# Nanobody design against a bacterial phage-related protein

Target, a phage-related protein from bacteria: MYEHKSPDDLRNFPEEARRVAGFELRAIQNGVEPRDWKVMPTIGSGVKEIRIHVLGEWRVIYVAKLSDAVYVLHSFQKKGAKTNKNDIELARTRLQQIGGNL

Starting nanobody, numbered sequentially rather than by an antibody scheme: QVQLQESGGGLVQAGGSLRLSCTVSGRISSYAFMGWFRQAAGKGREFVAAMGWSNDRPYHTDSVKGRFTISKDSAKNTMYLQMNSLKPEDTAVYYCAHLDGAGSITDEEDYDNWGQGTQVTVSS

Here is the predicted structure of the unmutated complex.
Amino acid sequence: MYEHKSPDDLRNFPEEARRVAGFELRAIQNGVEPRDWKVMPTIGSGVKEIRIHVLGEWRVIYVAKLSDAVYVLHSFQKKGAKTNKNDIELARTRLQQIGGNL
Amino acid sequence: QVQLQESGGGLVQAGGSLRLSCTVSGRISSYAFMGWFRQAAGKGREFVAAMGWSNDRPYHTDSVKGRFTISKDSAKNTMYLQMNSLKPEDTAVYYCAHLDGAGSITDEEDYDNWGQGTQVTVSS
Repeated sequence: MYEHKSPDDLRNFPEEARRVAGFELRAIQNGVEPRDWKVMPTIGSGVKEIRIHVLGEWRVIYVAKLSDAVYVLHSFQKKGAKTNKNDIELARTRLQQIGGNL
Repeated sequence: QVQLQESGGGLVQAGGSLRLSCTVSGRISSYAFMGWFRQAAGKGREFVAAMGWSNDRPYHTDSVKGRFTISKDSAKNTMYLQMNSLKPEDTAVYYCAHLDGAGSITDEEDYDNWGQGTQVTVSS
């Protein structure tokens, strides 16, 4: 499973949160929905967000495209109740880099 | 500033239908989303449905899929929630809300503007 340069985002997760993210991404690759996810159409069509609640609140924004590829667009810690606009804009930029639509 | 006014709430028997309206005034960007939330007595507000202002793609929470349909009439600056096969569990105050482009459509904290709410009561 690869996305553009997003591996650095996941490396910033605590080990336990990173293990959960990996498990959920593997499940998505096999056609299984994550345990806690939401649609993210403010980023683009087909974009979703995995929500991880281990040692804080962590988010993995992804898109599952044709050919069973799963692209991680951005991973971050959610530190407040309101979504940070910069996280949305970064995910949008990365979606455009892989040829996605808004 | 965007202002929102709900209407169409009321009392209905289980299995019945209602259509809620949300009239929108003010400037709405092409990236905006409009949503419906509901709040039952003693509970938090929960996401019901949303759609982009510039497209017709709807999003519905699982418990209302197949029963509720969000739509809009751009000429009237009005968003609708058609509610069919109503259940007592749908009893709540229903709010329309506006999200200016950056956020999660399912998180109430990300919405910028809210209507006053309209009561929907479904009797058994």

Every structure and binding outcome here was computed, and none was measured.

## CDR3 and the patch around target P41

Trial 1 made G103→S/D107→W in the nanobody's CDR3. The G103 backbone had hydrogen-bonded to target T42, and D107 had formed salt bridges with target R51 and K78. Predicted binding was greatly reduced. No reliable bound arrangement emerged, perhaps because serine restricted the loop and tryptophan removed a charge suited to those basic residues.

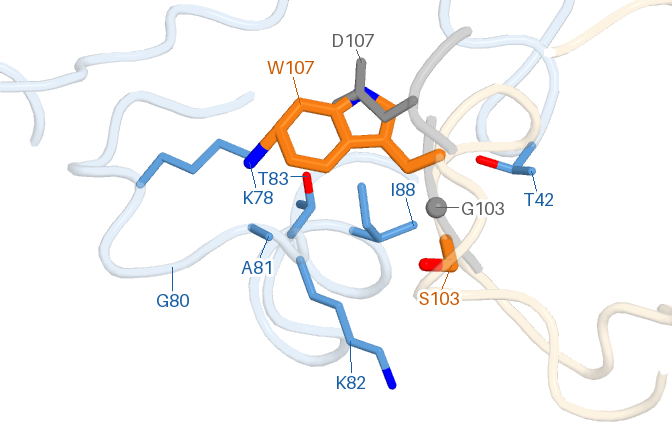
D107→W/G103→S near target T42, K78 and T83, with old side chains in gray, new ones in orange and target residues in blue. Only one of the repeated predictions is pictured each time, with dashes for its possible hydrogen bonds; the description keeps to bonds found in a majority of the models.

Trial 2 tried Y59→W/I105→Q/D110→Y. Y59 in CDR2 and I105 in CDR3 had rested against target V39 and P41, while D110 had hydrogen-bonded to target T83. The variant was expected to be a much weaker binder than the start. Its placement was uncertain, but larger rings and a polar glutamine may have fitted these sites poorly.

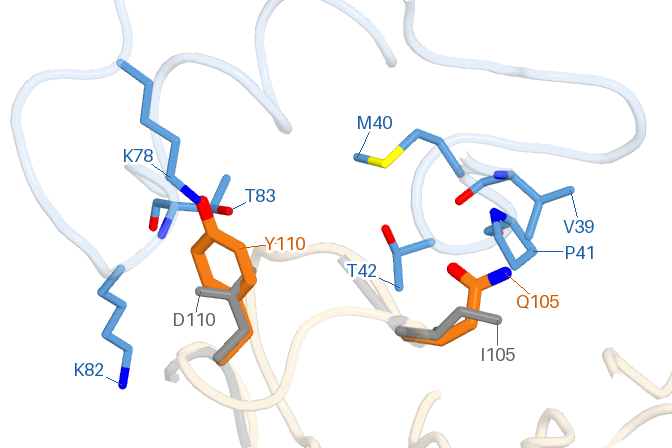
D110→Y/I105→Q overlaid on the earlier pose, near target V39, P41 and T83.

Trial 3 combined G103→S/I105→F, changing the glycine bonded to target T42 and the isoleucine against target V39 and P41. Predicted binding was far weaker. The complex could not be modelled with confidence, and added bulk at either position could have been responsible.

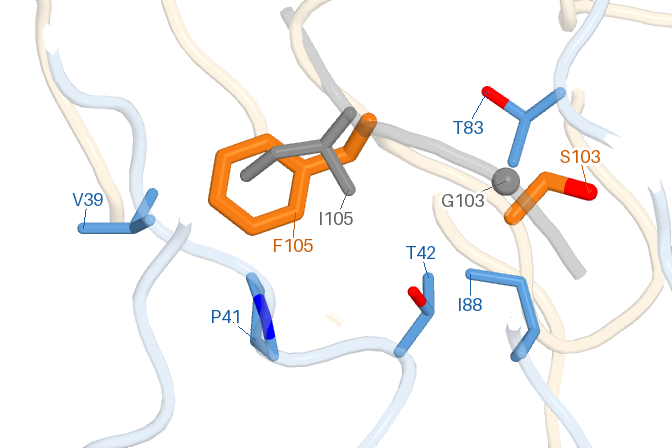
G103→S/I105→F overlaid on the earlier pose, beside target V39, P41 and T42.

Trial 4 introduced I105→F/T106→E, where I105 had touched target V39 and P41 and T106 had lain against target K38. Predicted binding fell sharply, and the pose was uncertain. Glutamate can pair with lysine, but any such attraction apparently did not offset the combined cost of the substitutions.

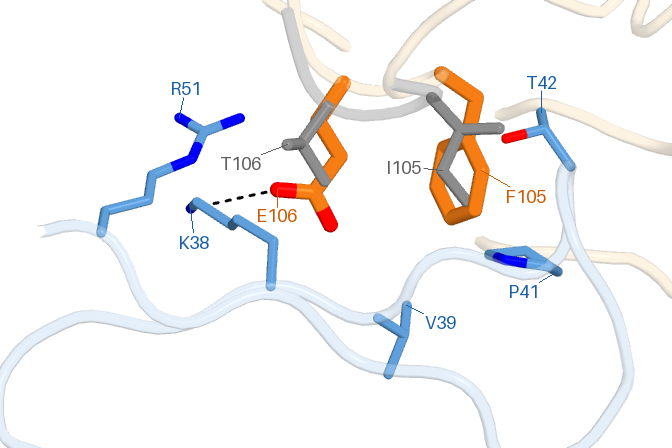
I105→F/T106→E with target K38, V39 and P41.

Trial 5 made F33→K/D107→W. F33 in CDR1 had covered target P41 and T42, and D107 had paired with target R51 and K78. Predicted binding was much reduced, so the starting design remained the current lead. No dependable pose was found; both substitutions made the binder more positive, which may have suited this basic surface poorly.

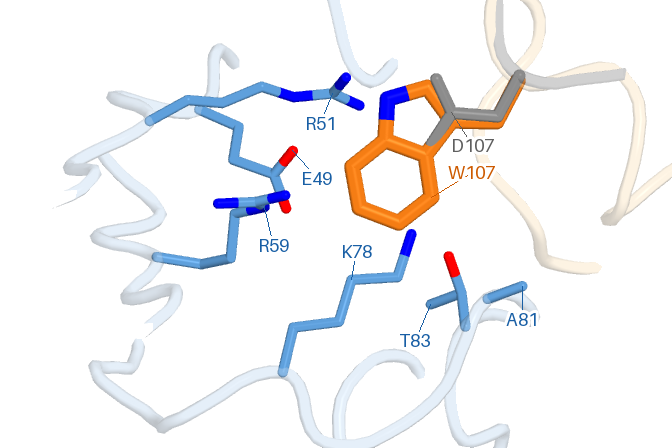
D107→W overlaid on the earlier pose, among target E49, R51 and K78.

## CDR3 along the target's helix and strands

Trial 6 tested G101→D/T106→F. The G101 backbone had hydrogen-bonded to target R92 in a helix, and T106 had contacted target K38 in a strand. Predicted binding was improved, and the variant became the current lead. D101 kept the backbone bond and added a salt bridge to target R92. F106 lay across target K38 and V39, while binder I105 lost its contact with that valine. Charge pairing and broader nonpolar contact were both plausible gains, but the trial did not separate them.

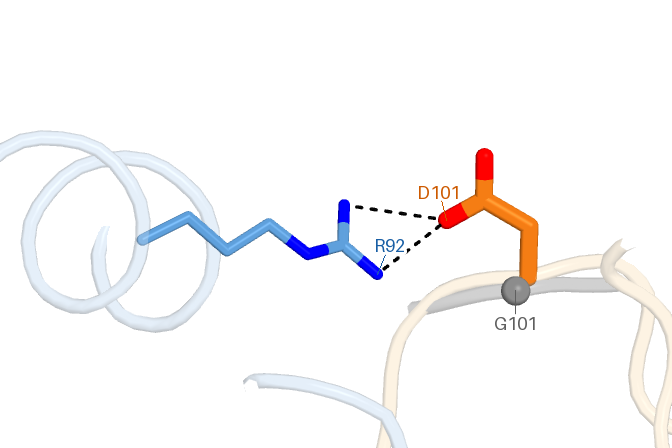
G101→D beside target R92.

Trial 7 applied Y59→K/A102→Q to this lead, in which Y59 met target V39 and P41 and A102 met target I88. The result was expected to be a far weaker binder. It had no trustworthy placement, possibly because long polar side chains now faced nonpolar partners.

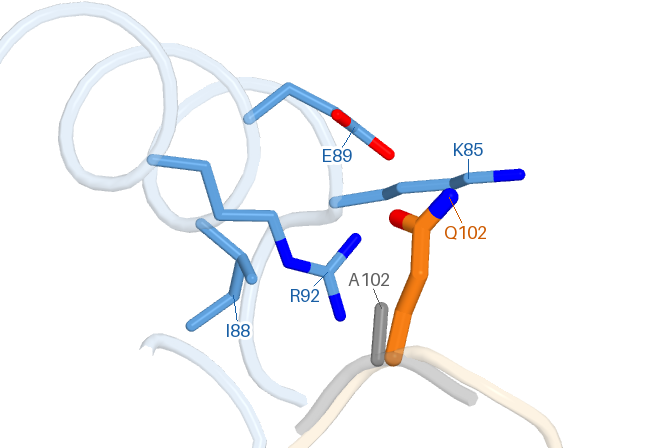
A102→Q overlaid on the earlier pose, near target K85, I88 and R92.

Trial 8 made S104→I/D110→E, replacing residues hydrogen-bonded to target R51 and T83, respectively. Predicted binding was greatly reduced, and new contacts could not be assigned. Isoleucine lacks serine's hydroxyl and glutamate reaches farther than aspartate, so short polar contacts may have been disrupted.

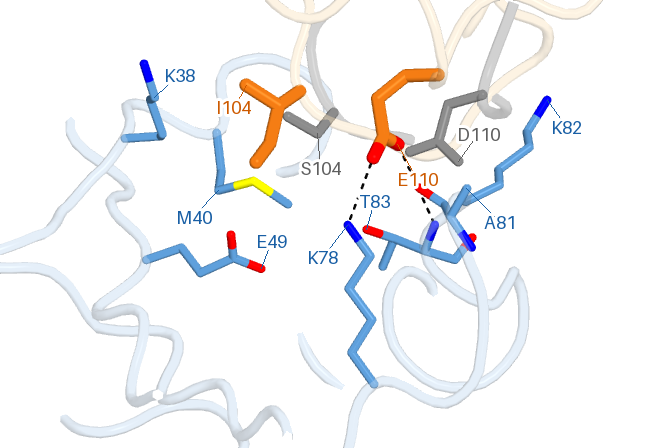
S104→I/D110→E near target M40, E49, K78 and T83.

Trial 9 introduced Y31→I/A102→G. Y31 in CDR1 had made no consistent target contact, and A102 had leaned on target I88. Predicted binding was stronger, and both substitutions entered the current lead. The G102 backbone hydrogen-bonded to target K85, while D101 lost its backbone bond to target R92. Glycine may have let the loop settle against the helix. I31 also lacked a steady contact, so the contacts did not explain any part it played.

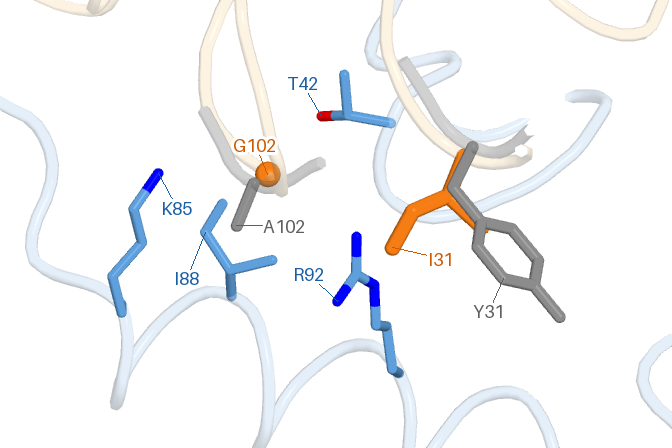
A102→G/Y31→I with target T42, K85, I88 and R92.

## The middle of CDR3 at target T42 and R51

Trial 10 combined Y59→V/G103→N/S104→R. Y59 had covered target V39 and P41, the G103 backbone had bonded to target T42, and S104 to target R51. Predicted binding was much weaker than for the current lead. With no reliable pose, the cause was uncertain, though arginine near target R51 could have brought both crowding and repulsion.

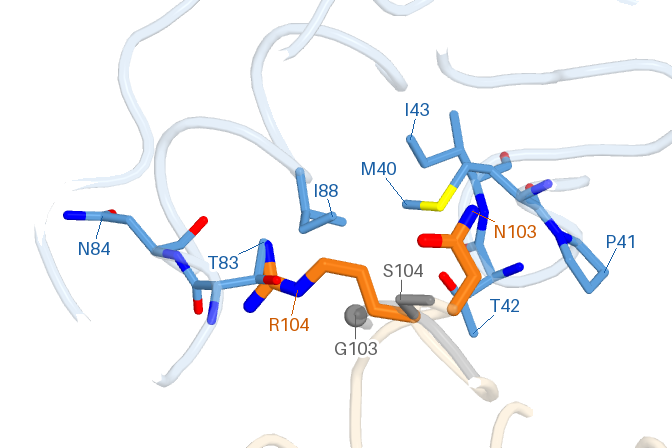
G103→N/S104→R overlaid on the earlier pose, near target M40, T42 and I88.

Trial 11 made S104→Y/I105→T/D110→Q, at positions that had contacted target R51, P41 and T83, respectively. A far weaker binder was expected, and the model did not settle on a complex. Extra bulk at 104, less nonpolar surface at 105 and lost charge at 110 were all possible causes.

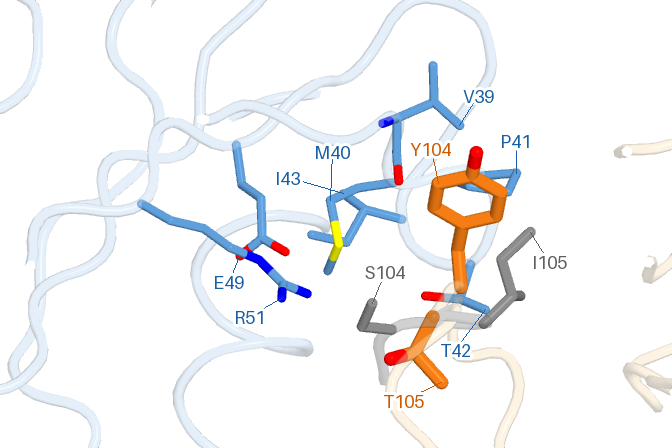
S104→Y/I105→T overlaid on the earlier pose, beside target M40, P41 and R51.

Trial 12 changed consecutive residues with G102→R/G103→D/S104→D. The glycine backbones had hydrogen-bonded to target K85 and T42, and the serine to target R51. Predicted binding dropped steeply, leaving the placement in doubt. Glycine allows backbone angles that other residues resist, so the loop may have lost its shape.

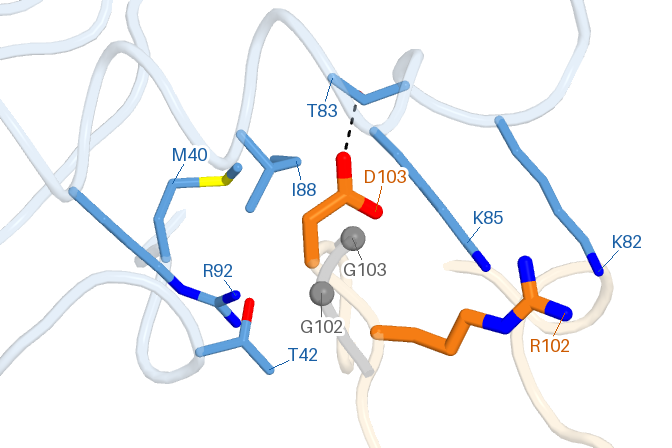
G103→D/G102→R among target T42, K85, I88 and R92.

Trial 13 tried L99→F/S104→Y in CDR3, where L99 had only grazed target T42 and S104 had bonded to target R51. Predicted binding was greatly reduced. No convincing complex emerged, consistent with limited room at 104, although the ring at 99 could also have interfered.

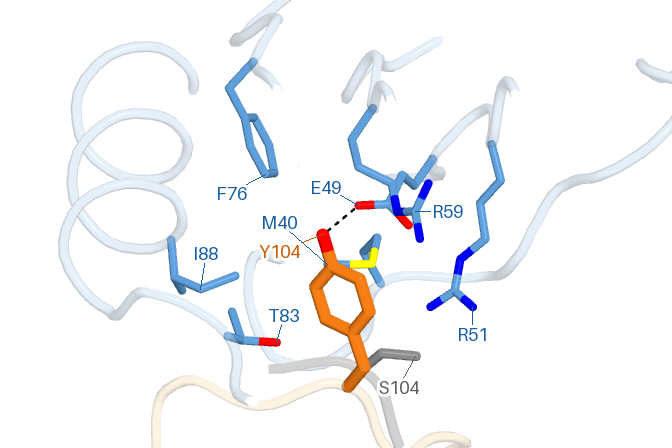
S104→Y near target M40, E49, R51 and F76.

Trial 14 made G103→V/D110→K, altering the residues hydrogen-bonded to target T42 and T83. The variant was expected to bind far more weakly, and its position was unresolved. Branched valine may have strained the loop, while lysine reversed a charge near target K78 and K82.

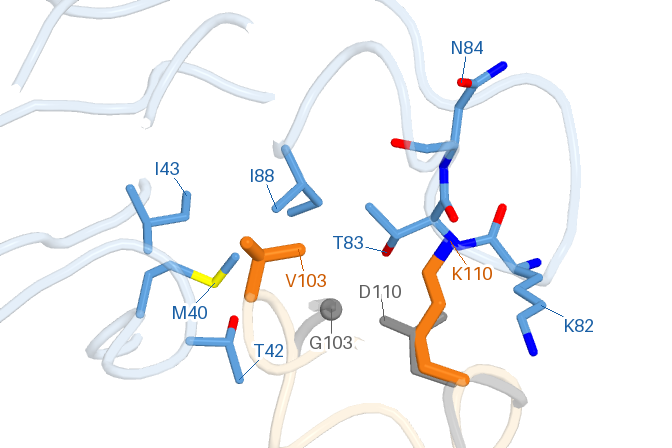
G103→V/D110→K overlaid on the earlier pose, near target T42, K82 and T83.

## CDR1 and the surrounding contacts

Trial 15 introduced I28→T/A32→L/L99→I. Neither I28 nor A32 in CDR1 had touched the target consistently, and L99 had just brushed target T42. Predicted binding was improved, and all three substitutions were carried into the current lead. L32 now rested on target T42, whereas T28 and I99 made no lasting contact.

Elsewhere, binder D101 regained its backbone bond to target R92, lost the salt bridge to it, and no longer sat near the like charge of target E89. Binder D107 lost its salt bridge to target K78 and came close to target E49, while binder E109 settled against target K78. The added leucine contact may have helped, but indirect effects of any of the substitutions were also possible.

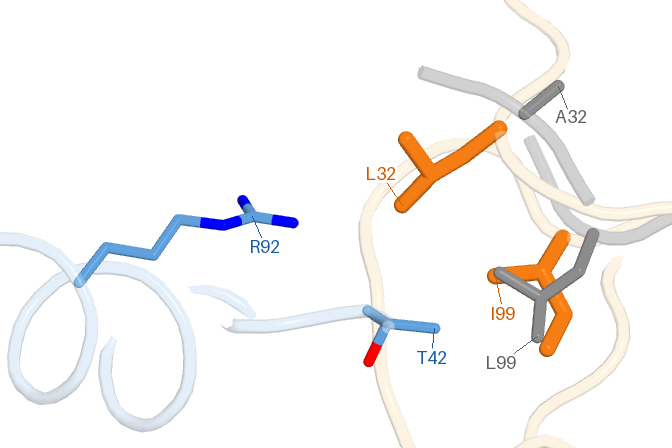
A32→L/L99→I with target T42 and R92.

Trial 16 tested G103→E/S104→P/D107→E. G103 had bonded to target T42 and S104 to target R51, while D107 had paired with that arginine close to target E49. Predicted binding was much reduced. The bound arrangement was uncertain; losing glycine and adding proline beside it may have distorted the backbone.

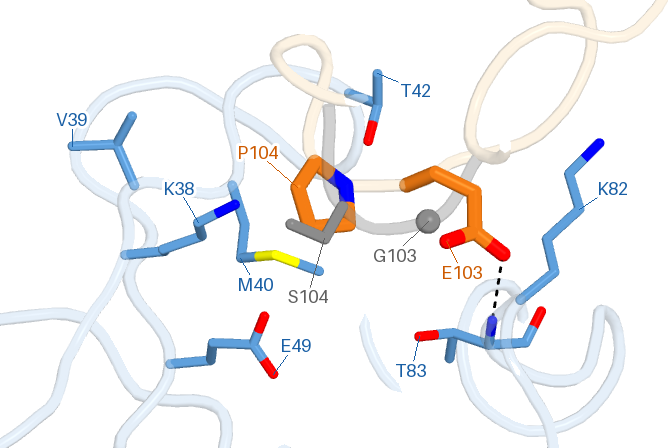
G103→E/S104→P near target M40, T42 and E49.

Trial 17 made F106→L/D112→N in CDR3. F106 had spanned target K38 and V39, and D112 had formed a salt bridge with target K82. Predicted binding was far weaker. L106 reached only target K38, and N112 held no steady contact. Binder I105 recovered target V39, but binder E109 and D110 lost their salt bridges to target K78, and E109 its packing there. Reduced nonpolar coverage and lost charge pairing could both have contributed.

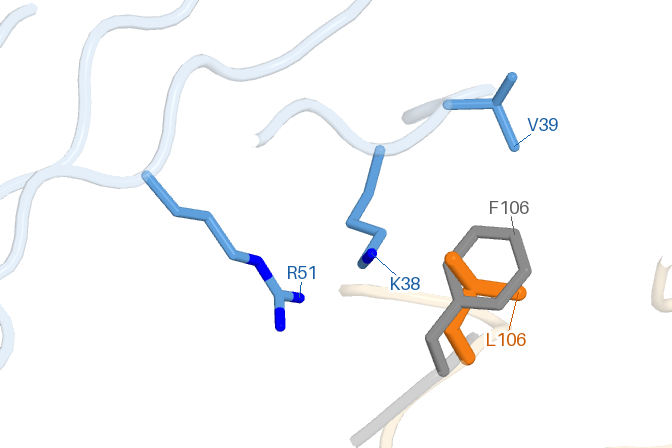
F106→L beside target K38, V39 and R51.

Trial 18 tried L32→G/G102→L. L32 had rested on target T42, while G102 by then only skimmed target T42, K82, I88 and R92. This was expected to be a much weaker binder. G32 lost the contact, and L102 lay against target K85 and I88. Binder D101 and D107 regained salt bridges to target R92 and K78, respectively, and D110 packed against target T83, but binder E109 and D110 lost their hold on target K78. The new contacts apparently did not make up for the missing leucine at 32 or a shift in CDR3.

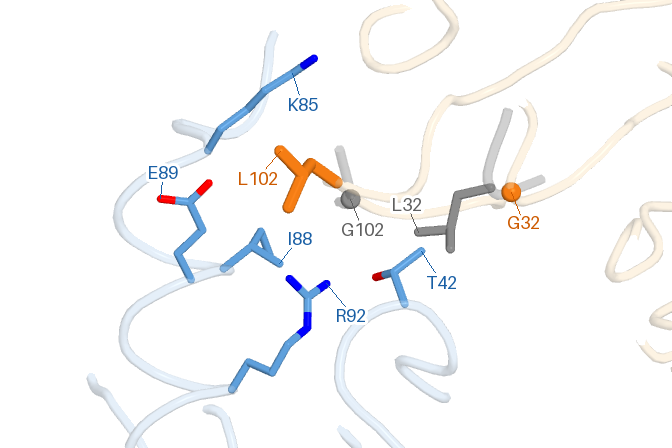
G102→L/L32→G with target T42, K85 and I88.

Trial 19 combined F33→S/Y59→F/I105→V. All three original residues had touched target P41, with F33 also on target T42 and Y59 on target V39. Predicted binding was greatly reduced, and no reliable pose was obtained. Each side chain became smaller, which may have left the proline patch poorly covered.

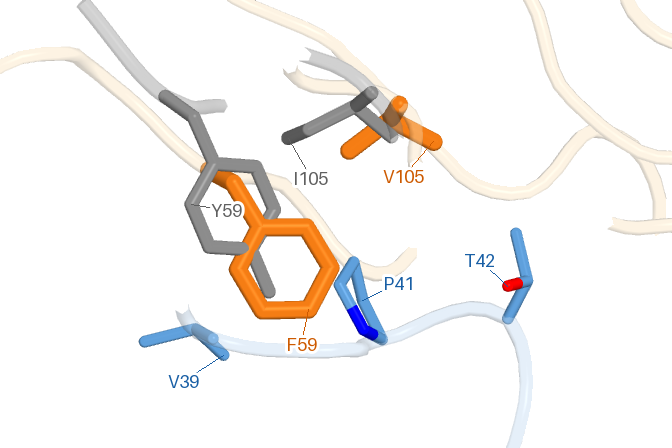
Y59→F/I105→V overlaid on the earlier pose, beside target V39, P41 and T42.

## The whole interface

The best design came from trial 15 and carried I28→T/Y31→I/A32→L/L99→I/G101→D/A102→G/T106→F. It was expected to be a far stronger binder than the start, and its interface was modelled with confidence.

Final nanobody: QVQLQESGGGLVQAGGSLRLSCTVSGRTSSILFMGWFRQAAGKGREFVAAMGWSNDRPYHTDSVKGRFTISKDSAKNTMYLQMNSLKPEDTAVYYCAHIDDGGSIFDEEDYDNWGQGTQVTVSS

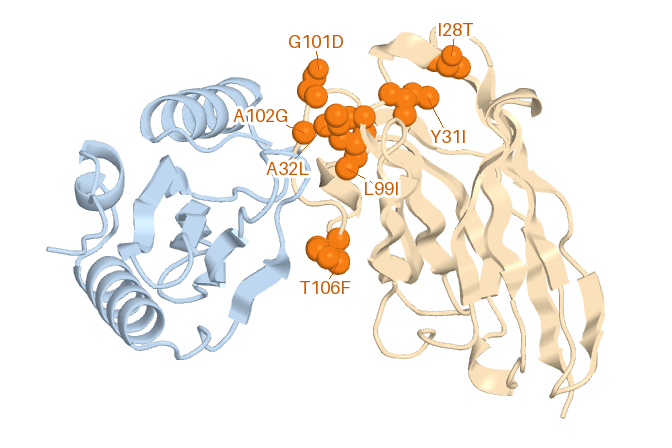
The whole final complex, with the target in pale blue, the binder in pale orange and side chains that differ from the start as orange spheres.

The predictions favored nonpolar coverage of the target from K38 to T42, supplied by binder L32 and I105 and the aromatic F33, Y59 and F106. They also favored small residues in the middle of CDR3: glycine at 102, glycine at 103 with its backbone bonded to target T42, and serine at 104 bonded to target R51.

Acidic side chains suited the target's basic surface. Binder D107 paired with target R51, E109 and D110 with target K78, and D112 with target K82. Binder D110 also hydrogen-bonded to target T83, while D101 lay against target K85 and bonded through its backbone to target R92.

Because every trial changed several residues, these preferences remained inferences from combinations. The predictions argued against adding bulk at binder positions 102 to 104, trimming or adding polarity to the side chains around target P41, and removing or reversing the negative charges of CDR3.